Student: The target is a cytochrome from Enterobacteriaceae, possibly just one domain: MTNETKPLTDFDQMMKDLSAENKPVEFGKYTFYVRPMTVAEYNIHTENDDKLSRDEETIFRCTMNKDGSQMFTNIEQVKLLNVQLRRVLIGNIAHLTLYIDPAVFEKK

The starting binder is a nanobody, numbered sequentially along its chain: QVQLQESGGGLVQAGGSLKLSCTASGLTDDDYFLGWFRQIARKKREFVASILLSDSSTNYLDSVKGRFIISRDDAKNTLYLQMNSLKPEDTAVYYCAAIDWAFDDDDKGPKAYWGQGTQVTVSS

The two are predicted to dock like this:
């Protein structure tokens, strides 16, 4: 019986290098994990004029467990978070997204 | 109105250090991150380092990690970039930026405010 780990291809390695590691975010004694938005998710985010639902959906998609799985399984869970935790999560998601893709700063 | 003013640039030998400063005014809340970007001649600006105002978390360009340290002094509304172990490749105009990430205004997407820039030249 054997277990073999296949080597990453050049594309797989590039995607790993370009993907942000899930960033730990401290809130009191708890640690949350966030990732940046993908390009498609960024476009969905910026086109949603309802600021509250926009941020809730982004928190829903981009907040991870330590193992990389999605933390929230239902967006109603995000609506139960207190105001400070919501701000900490969305702020860190935005921070990762905008710094990683400097093209968003090249607007005319 | 957000206004940013950089200082601290200059000429330094490879391996040397410089500390850049940026005074920021007009930040009305903590829904910003402050950062340093640089522009090598005739190239697009590239991200260098940033700090999120709300929780002070930082991000760095991989090639400057361990050499550059971003920090802020809340009492003076001042952002710093300590640049150590400088290389000729670090030669650029360095810009301070404030990024309003909240998307709260009629303008869609983040809004960036830029300083005038300060020249850093690293000679071999």
């Amino acid at each position: 019986m054997t277990n073999e780990t296949k080597p990453l291809t050049d594309f797989d390695q590039m995607m790993k290098d370009l993907s942000a590691e899930n960033k730990p975010v401290e809130f009191g004694k708890y640690t949350f994990y966030v990732r940046p938005m993908t390009v498609a998710e960024y476009n969905i985010h910026t086109e949603n004029d309802d600021k509250l639902s926009r941020d809730e959906e982004t928190i829903f998609r981009c907040t991870m467990n330590k193992d990389g799985s999605q933390m929230f399984t239902n967006i109603e869970q995000v609506k139960l978070l207190n105001v400070q935790l919501r701000r900490v999560l969305i702020g860190n998601i935005a921070h990762l997204t905008l710094y990683i893709d400097p093209a968003v700063f090249e607007k005319k | 109105q957000v206004q940013l003013q950089e200082s601290g640039g200059g000429l330094v030998q490879a391996g040397g250090s410089l500390k850049l400063s940026c005074t920021a005014s007009g930040l009305t809340d903590d829904d910003y991150f402050l950062g340093w970007f640089r522009q090598i001649a005739r190239k697009k600006r590239e991200f260098v380092a940033s700090i999120l105002l709300s929780d002070s978390s930082t991000n760095y360009l991989d090639s400057v990690k361990g050499r550059f340290i971003i920090s802020r002094d809340d009492a003076k509304n001042t952002l710093y970039l300590q640049m150590n172990s400088l290389k000729p490749e670090d030669t650029a105009v360095y810009y301070c930026a404030a990024i309003d990430w909240a998307f709260d205004d009629d303008d869609k997407g983040p809004k960036a405010y830029w300083g005038q820039g300060t020249q850093v030249t690293v000679s071999s």

Where do they meet?

Tutor: On a mostly helical surface. The binder's CDR1 and CDR2 lie along target residues R87 to Y99, while CDR3 reaches target Y42, H45 and R54. All structures and outcomes here are computed predictions, not measurements. Each design is compared with the best so far, the template.

Student: Binder D31 forms a salt bridge with target R87. Would I regret ordering D31N?

Tutor: No, predicted binding improves, and this becomes the template. N31 hydrogen-bonds to R87, and binder F33 and F47 gain contacts with target Y99 and I100. Binder D30 already pairs with R87, so a neutral amide may suit better than a second charge.

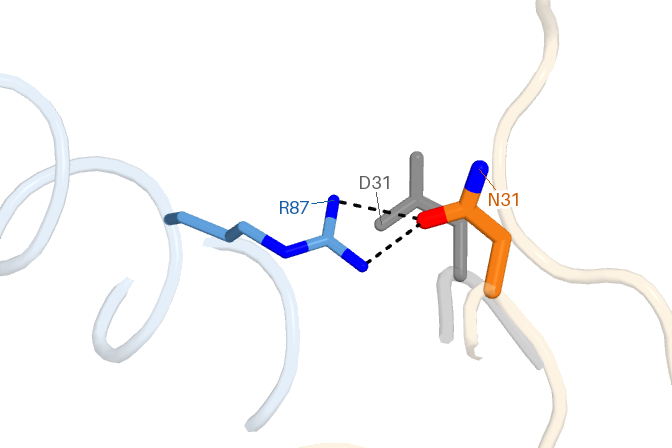
D31N beside target R87, with the old side chain gray, the new one orange and target residues blue. Here and below, any dashes link polar atoms that lie close in one sampled model; only those that persist from model to model count as bonds in the text.

Student: Binder N57 would replace a serine that hydrogen-bonds to target N92, and binder K108 currently has no stable contact. Does S57N+K108R reduce binding?

Tutor: No, modelled binding increases, and both mutations are kept. N57 holds N92 and also bonds to the target's P24 backbone, while R108 only grazes target K107. The amide's longer reach may help, but neither mutation is isolated.

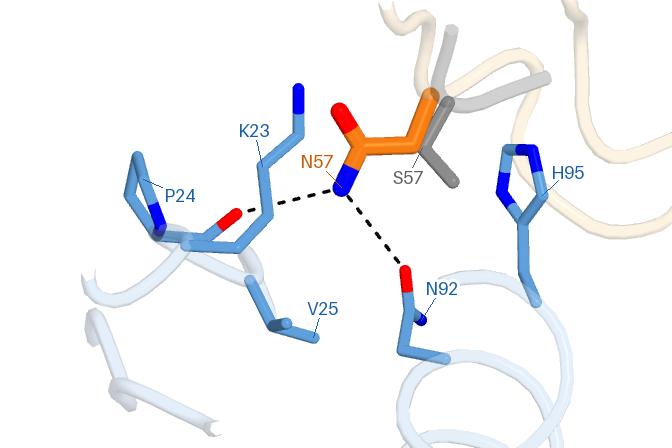
S57N among target K23, P24, V25, N92 and H95.

Student: Binder L52 rests against target N92 and H95, and binder T58's backbone bonds to target K23. Does L52I+T58S give the target a stronger partner?

Tutor: No, a far weaker one is predicted, with no reliable pose. Isoleucine's branch near the backbone might fit the helix poorly, though T58S could also matter.

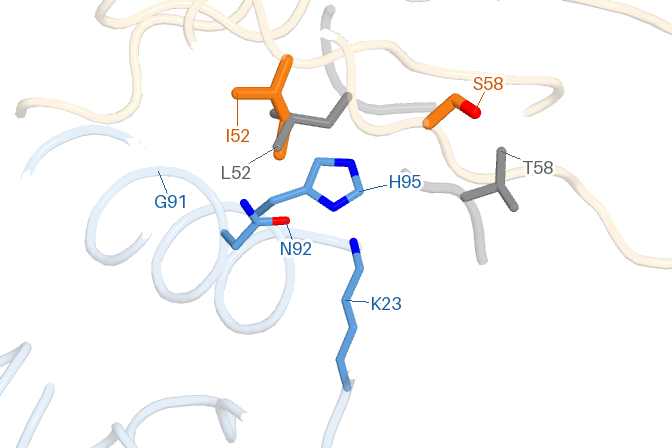
L52I+T58S near target K23, G91, N92 and H95.

Student: Binder I99 touches target P102. Could I99W boost affinity?

Tutor: No, computed binding drops sharply. W99 reaches target L98 and F105, but the binder's F33, F47 and N57 lose contacts with target Y99, I100 and P24, respectively. The bulky ring probably shifts the interface.

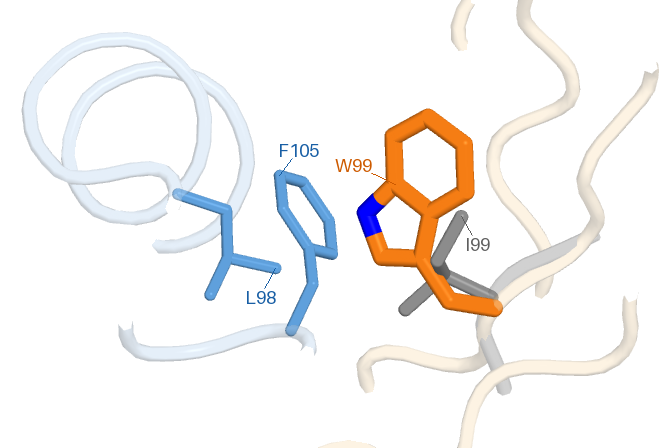
I99W with target L98 and F105, the old binder overlaid on the new pose.

Student: Binder F33 lies against target H95, L98 and Y99, and binder T58 bonds to target K23. Is F33R+T58S an upgrade?

Tutor: No, it's a large predicted downgrade, and the binder cannot be placed with confidence. A charge in this largely hydrophobic patch is a plausible cause, although T58S is present again.

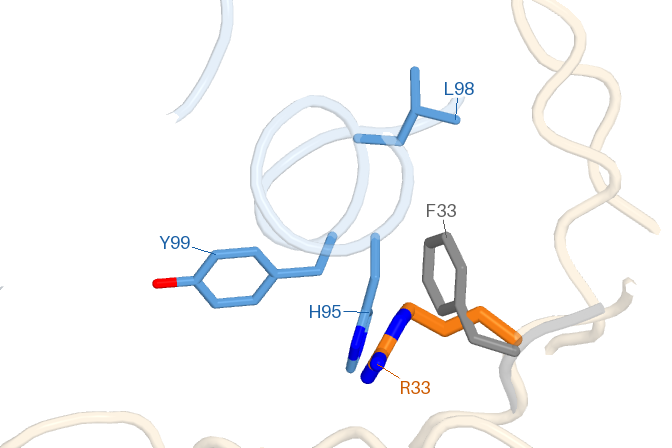
F33R overlaid on the earlier pose, with target H95, L98 and Y99.

Student: Binder F33 covers that patch, and binder F103 meets target Y42, H45, T46 and R54. Would I regret F33L+F103L?

Tutor: Probably; expected binding is much worse, with no trustworthy pose. Leucine is hydrophobic too, so one or both positions may need a broad aromatic face.

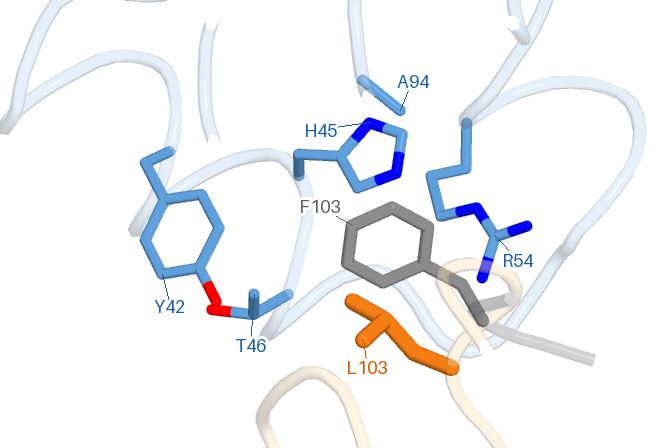
F103L among target Y42, H45, T46, R54 and A94.

Student: Binder S50 touches and hydrogen-bonds to target H95, while binder N57 links target P24 and N92. Does S50I+N57L reduce binding?

Tutor: Yes, greatly, in the prediction, and the docking is uncertain. Neither new side chain can hydrogen-bond, which likely leaves polar target groups unsatisfied.

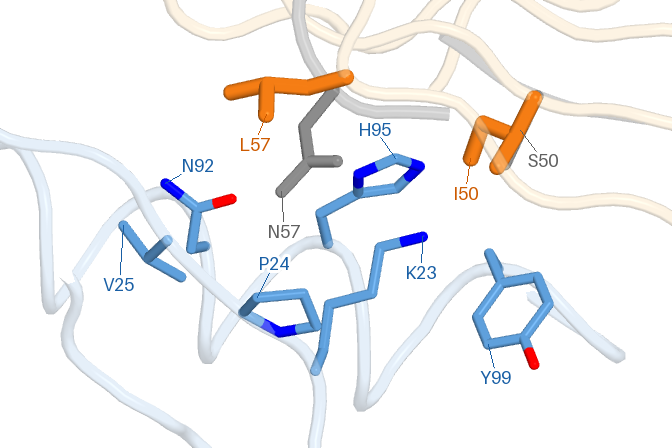
S50I+N57L overlaid on the earlier pose, near target P24, N92 and H95.

Student: Binder D55 hydrogen-bonds to target N92, and binder R108 brushes target K107. Does D55S+R108K make a stronger partner?

Tutor: No, a much weaker one, as modelled. S55 still bonds to N92, and K108 skims target T46 and D49. Binder N57 and P110 lose their bonds to the target backbone at P24 and K107, which may outweigh new packing on target F105.

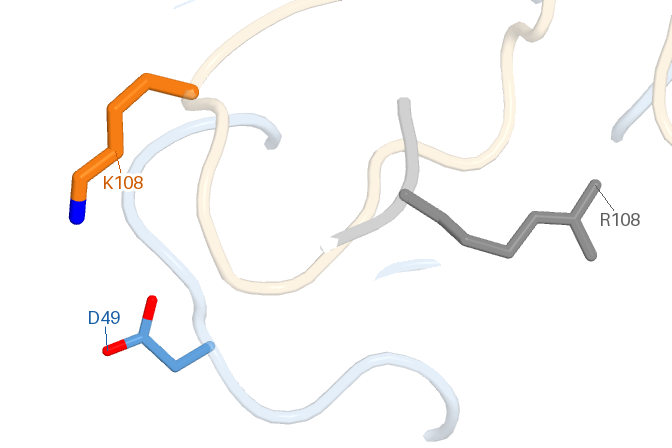
R108K near target D49, the old binder overlaid on the new pose.

Student: Binder S54 has no consistent partner, and binder F103 sits against target Y42, H45, T46 and R54. Could S54K+F103W boost binding?

Tutor: No, predicted binding falls steeply, with no dependable pose. Either the added charge or the larger ring could be responsible; this pair cannot separate them.

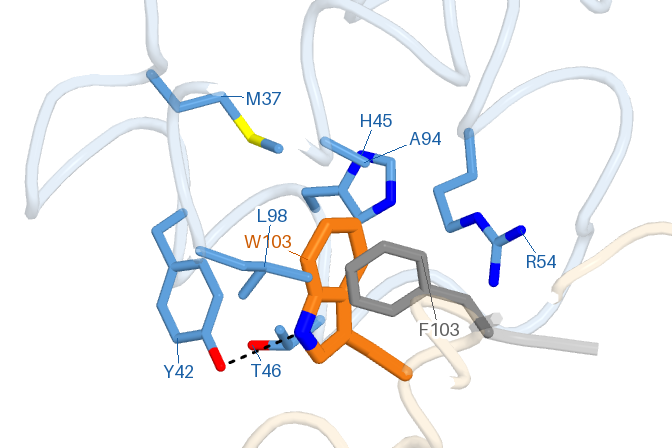
F103W with target residues including Y42, H45, T46 and R54.

Student: Binder I99 contacts target P102, and binder R108 grazes target K107. Is I99V+R108K an upgrade?

Tutor: No, it's a major computed downgrade. V99 meets target F105 instead, and K108 brushes target T46. Binder F47 loses target I100, and the backbone bond from binder P110 to target K107 disappears again. Even conservative mutations may reseat CDR3.

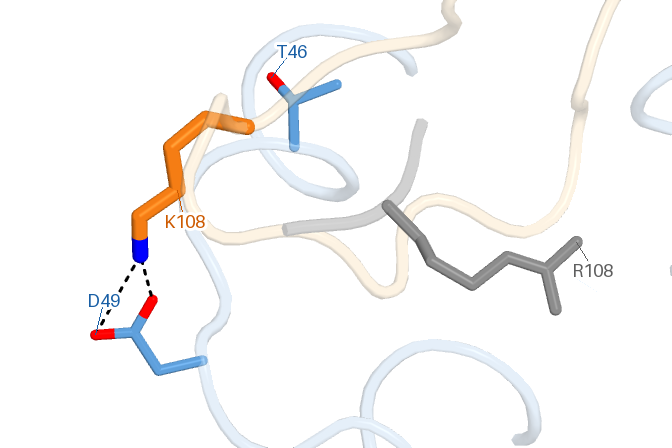
R108K near target T46 and D49, the old binder overlaid on the new pose.

Student: Binder S54 lacks a stable contact, while binder P110 rests on target L98 and bonds to the target's K107 backbone. Would I regret S54H+P110D?

Tutor: Probably; modelled binding is far worse, and no pose is convincing. Replacing rigid proline with a charge beside leucine could be costly, though H54 may contribute.

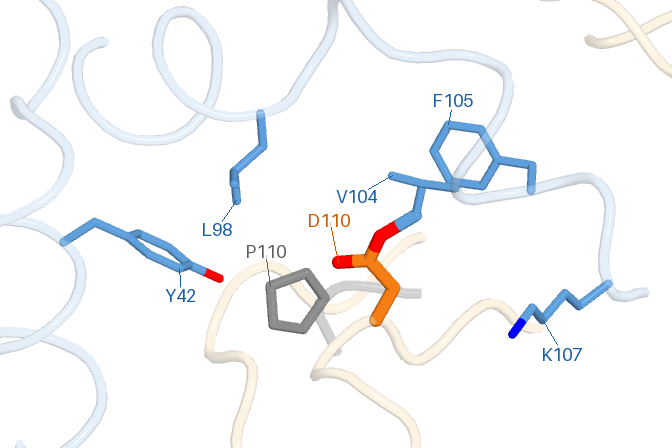
P110D among target Y42, L98, V104, F105 and K107.

Student: Binder N59 hydrogen-bonds to target K23 and H95 and leans on target Y99. Does N59P reduce binding?

Tutor: Yes, the predicted loss is large, with no reliable placement. Proline removes the side-chain amide and constrains the backbone, so it probably costs both hydrogen bonds and local shape.

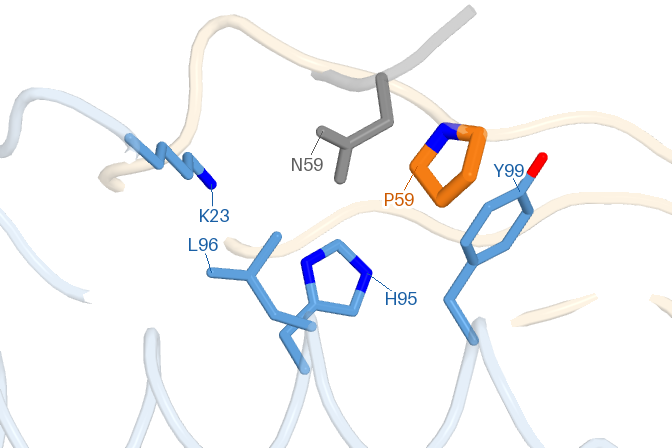
N59P near target K23, H95, L96 and Y99.

Student: Binder D55 bonds to target N92, and binder D104's backbone bonds to target K51. Does D55S+D104E make a stronger partner?

Tutor: No, a far weaker one is expected. S55 keeps the N92 bond, but E104 hardly reaches K51. Binder F33, F47 and N57 lose their contacts with target Y99, I100 and P24, suggesting a wider shift whose cause is unclear.

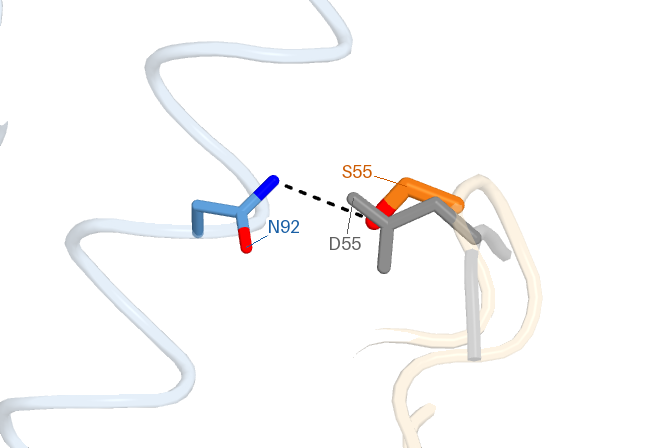
D55S beside target N92.

Student: Binder S54 has no regular contact, and binder A112 touches target E106 and bonds to it through the backbone. Could S54I+A112V boost binding?

Tutor: Yes, predicted binding rises, and both join the template. I54 packs against target R87 and V88, while V112 keeps E106 and adds target P102. Both seem to cover unused nonpolar surface, so neither gets sole credit.

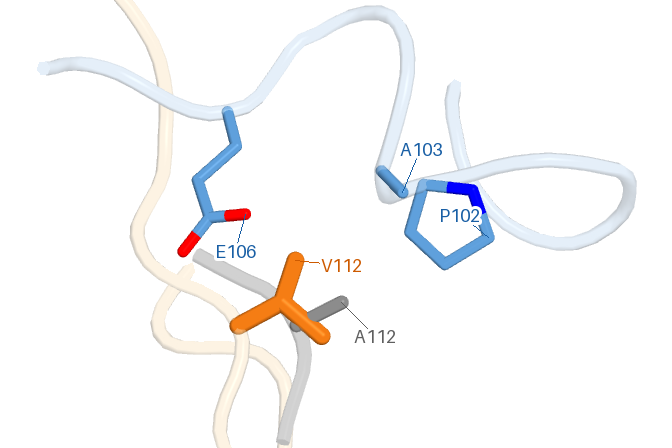
A112V with target P102, A103 and E106.

Student: Binder L52 lies on target G91, N92 and H95, and binder N57 bridges target P24 and N92. Is L52P+N57L an upgrade?

Tutor: No, it's a severe modelled downgrade, without a credible pose. Proline may distort CDR2, and leucine cannot replace the amide's hydrogen bonds.

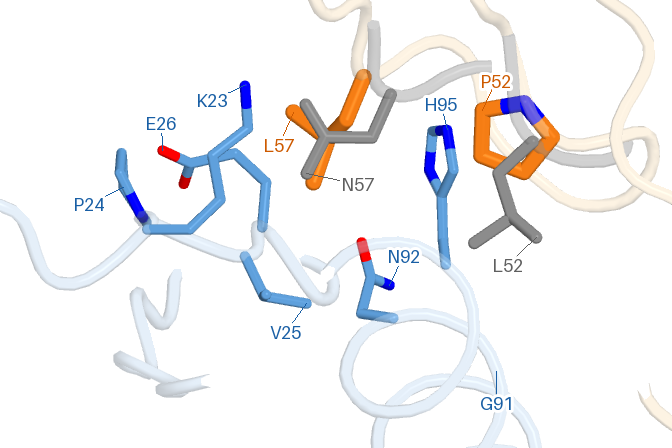
L52P+N57L overlaid on the earlier pose, near target P24, G91, N92 and H95.

Student: Binder F103 contacts target Y42, H45 and T46, and its backbone bonds to target R54. Would I regret F103W alone?

Tutor: Not really; predicted binding is about unchanged, and the template stays. W103 trades T46 for target M37 and A94, while binder N31 and A102 lose hydrogen bonds, perhaps cancelling any gain. This tolerance points to lysine as the likelier problem in S54K+F103W, possibly repelled by target R87, though the template differed.

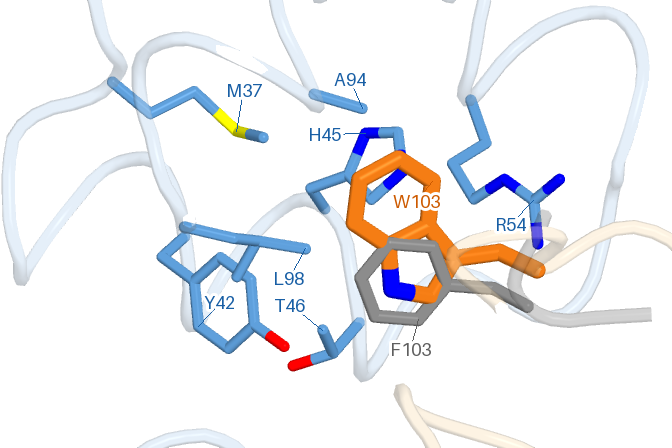
F103W with target residues including M37, Y42, H45 and A94.

Student: Binder A102's backbone bonds to target R54. Does A102Y reduce binding?

Tutor: No, computed binding roughly holds, and the template keeps alanine. Y102 hydrogen-bonds to the target's R54 and D55; the contacts don't explain why that brings no gain.

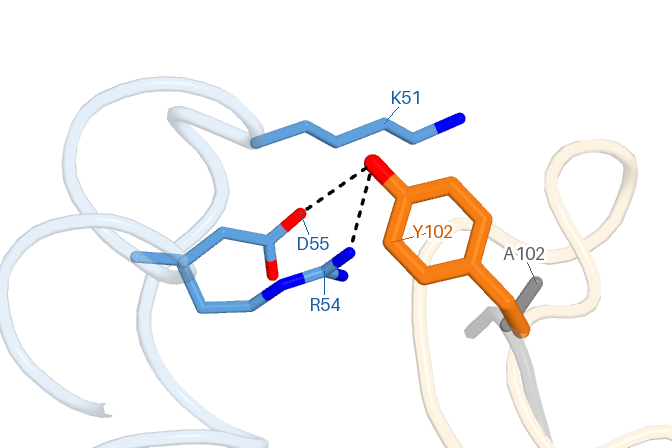
A102Y near target K51, R54 and D55.

Student: Which design is best overall?

Tutor: D31N+S54I+S57N+K108R+A112V, which has a confidently modelled interface and far better predicted binding than the start: QVQLQESGGGLVQAGGSLKLSCTASGLTDDNYFLGWFRQIARKKREFVASILLIDSNTNYLDSVKGRFIISRDDAKNTLYLQMNSLKPEDTAVYYCAAIDWAFDDDDRGPKVYWGQGTQVTVSS

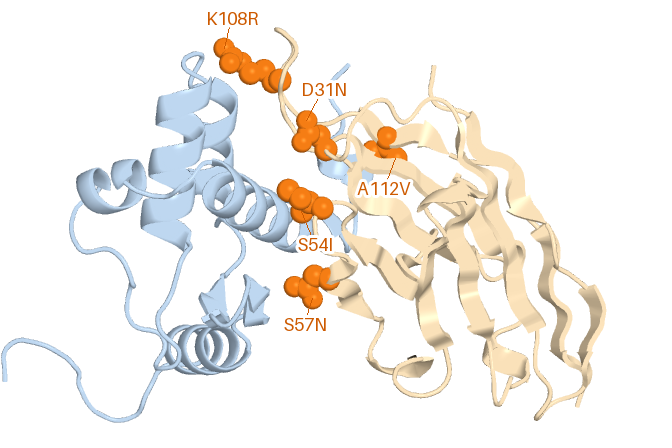
The final complex, target pale blue and binder pale orange, with mutated side chains as orange spheres.

Student: What does this target want from a binder?

Tutor: The predictions favor hydrophobic packing interlaced with hydrogen bonds. For packing, they favor binder F33 and L52 around target H95, and an aromatic residue, F or W, at binder 103 against target Y42 and H45. Branched hydrophobic side chains at binder 54 and 112 extend the interface to target V88 and P102.

For polar contacts, they favor binder D30 and N31 at target R87, binder S50 and N59 at target H95, and binder D55 and N57 at target N92, with N57 also reaching the target's P24 backbone. Binder P110 lies on target L98, and binder R108 ends up paired with target D49.

They disfavor proline at binder 59 and tryptophan at binder 99. Less certainly, because these mutations come in pairs, they disfavor charges at binder 33, 54 or 110, hydrophobic replacements at 50 or 57, and changes to L52, D55, T58 or R108. A new contact seems to help only when the surrounding interface stays largely in place.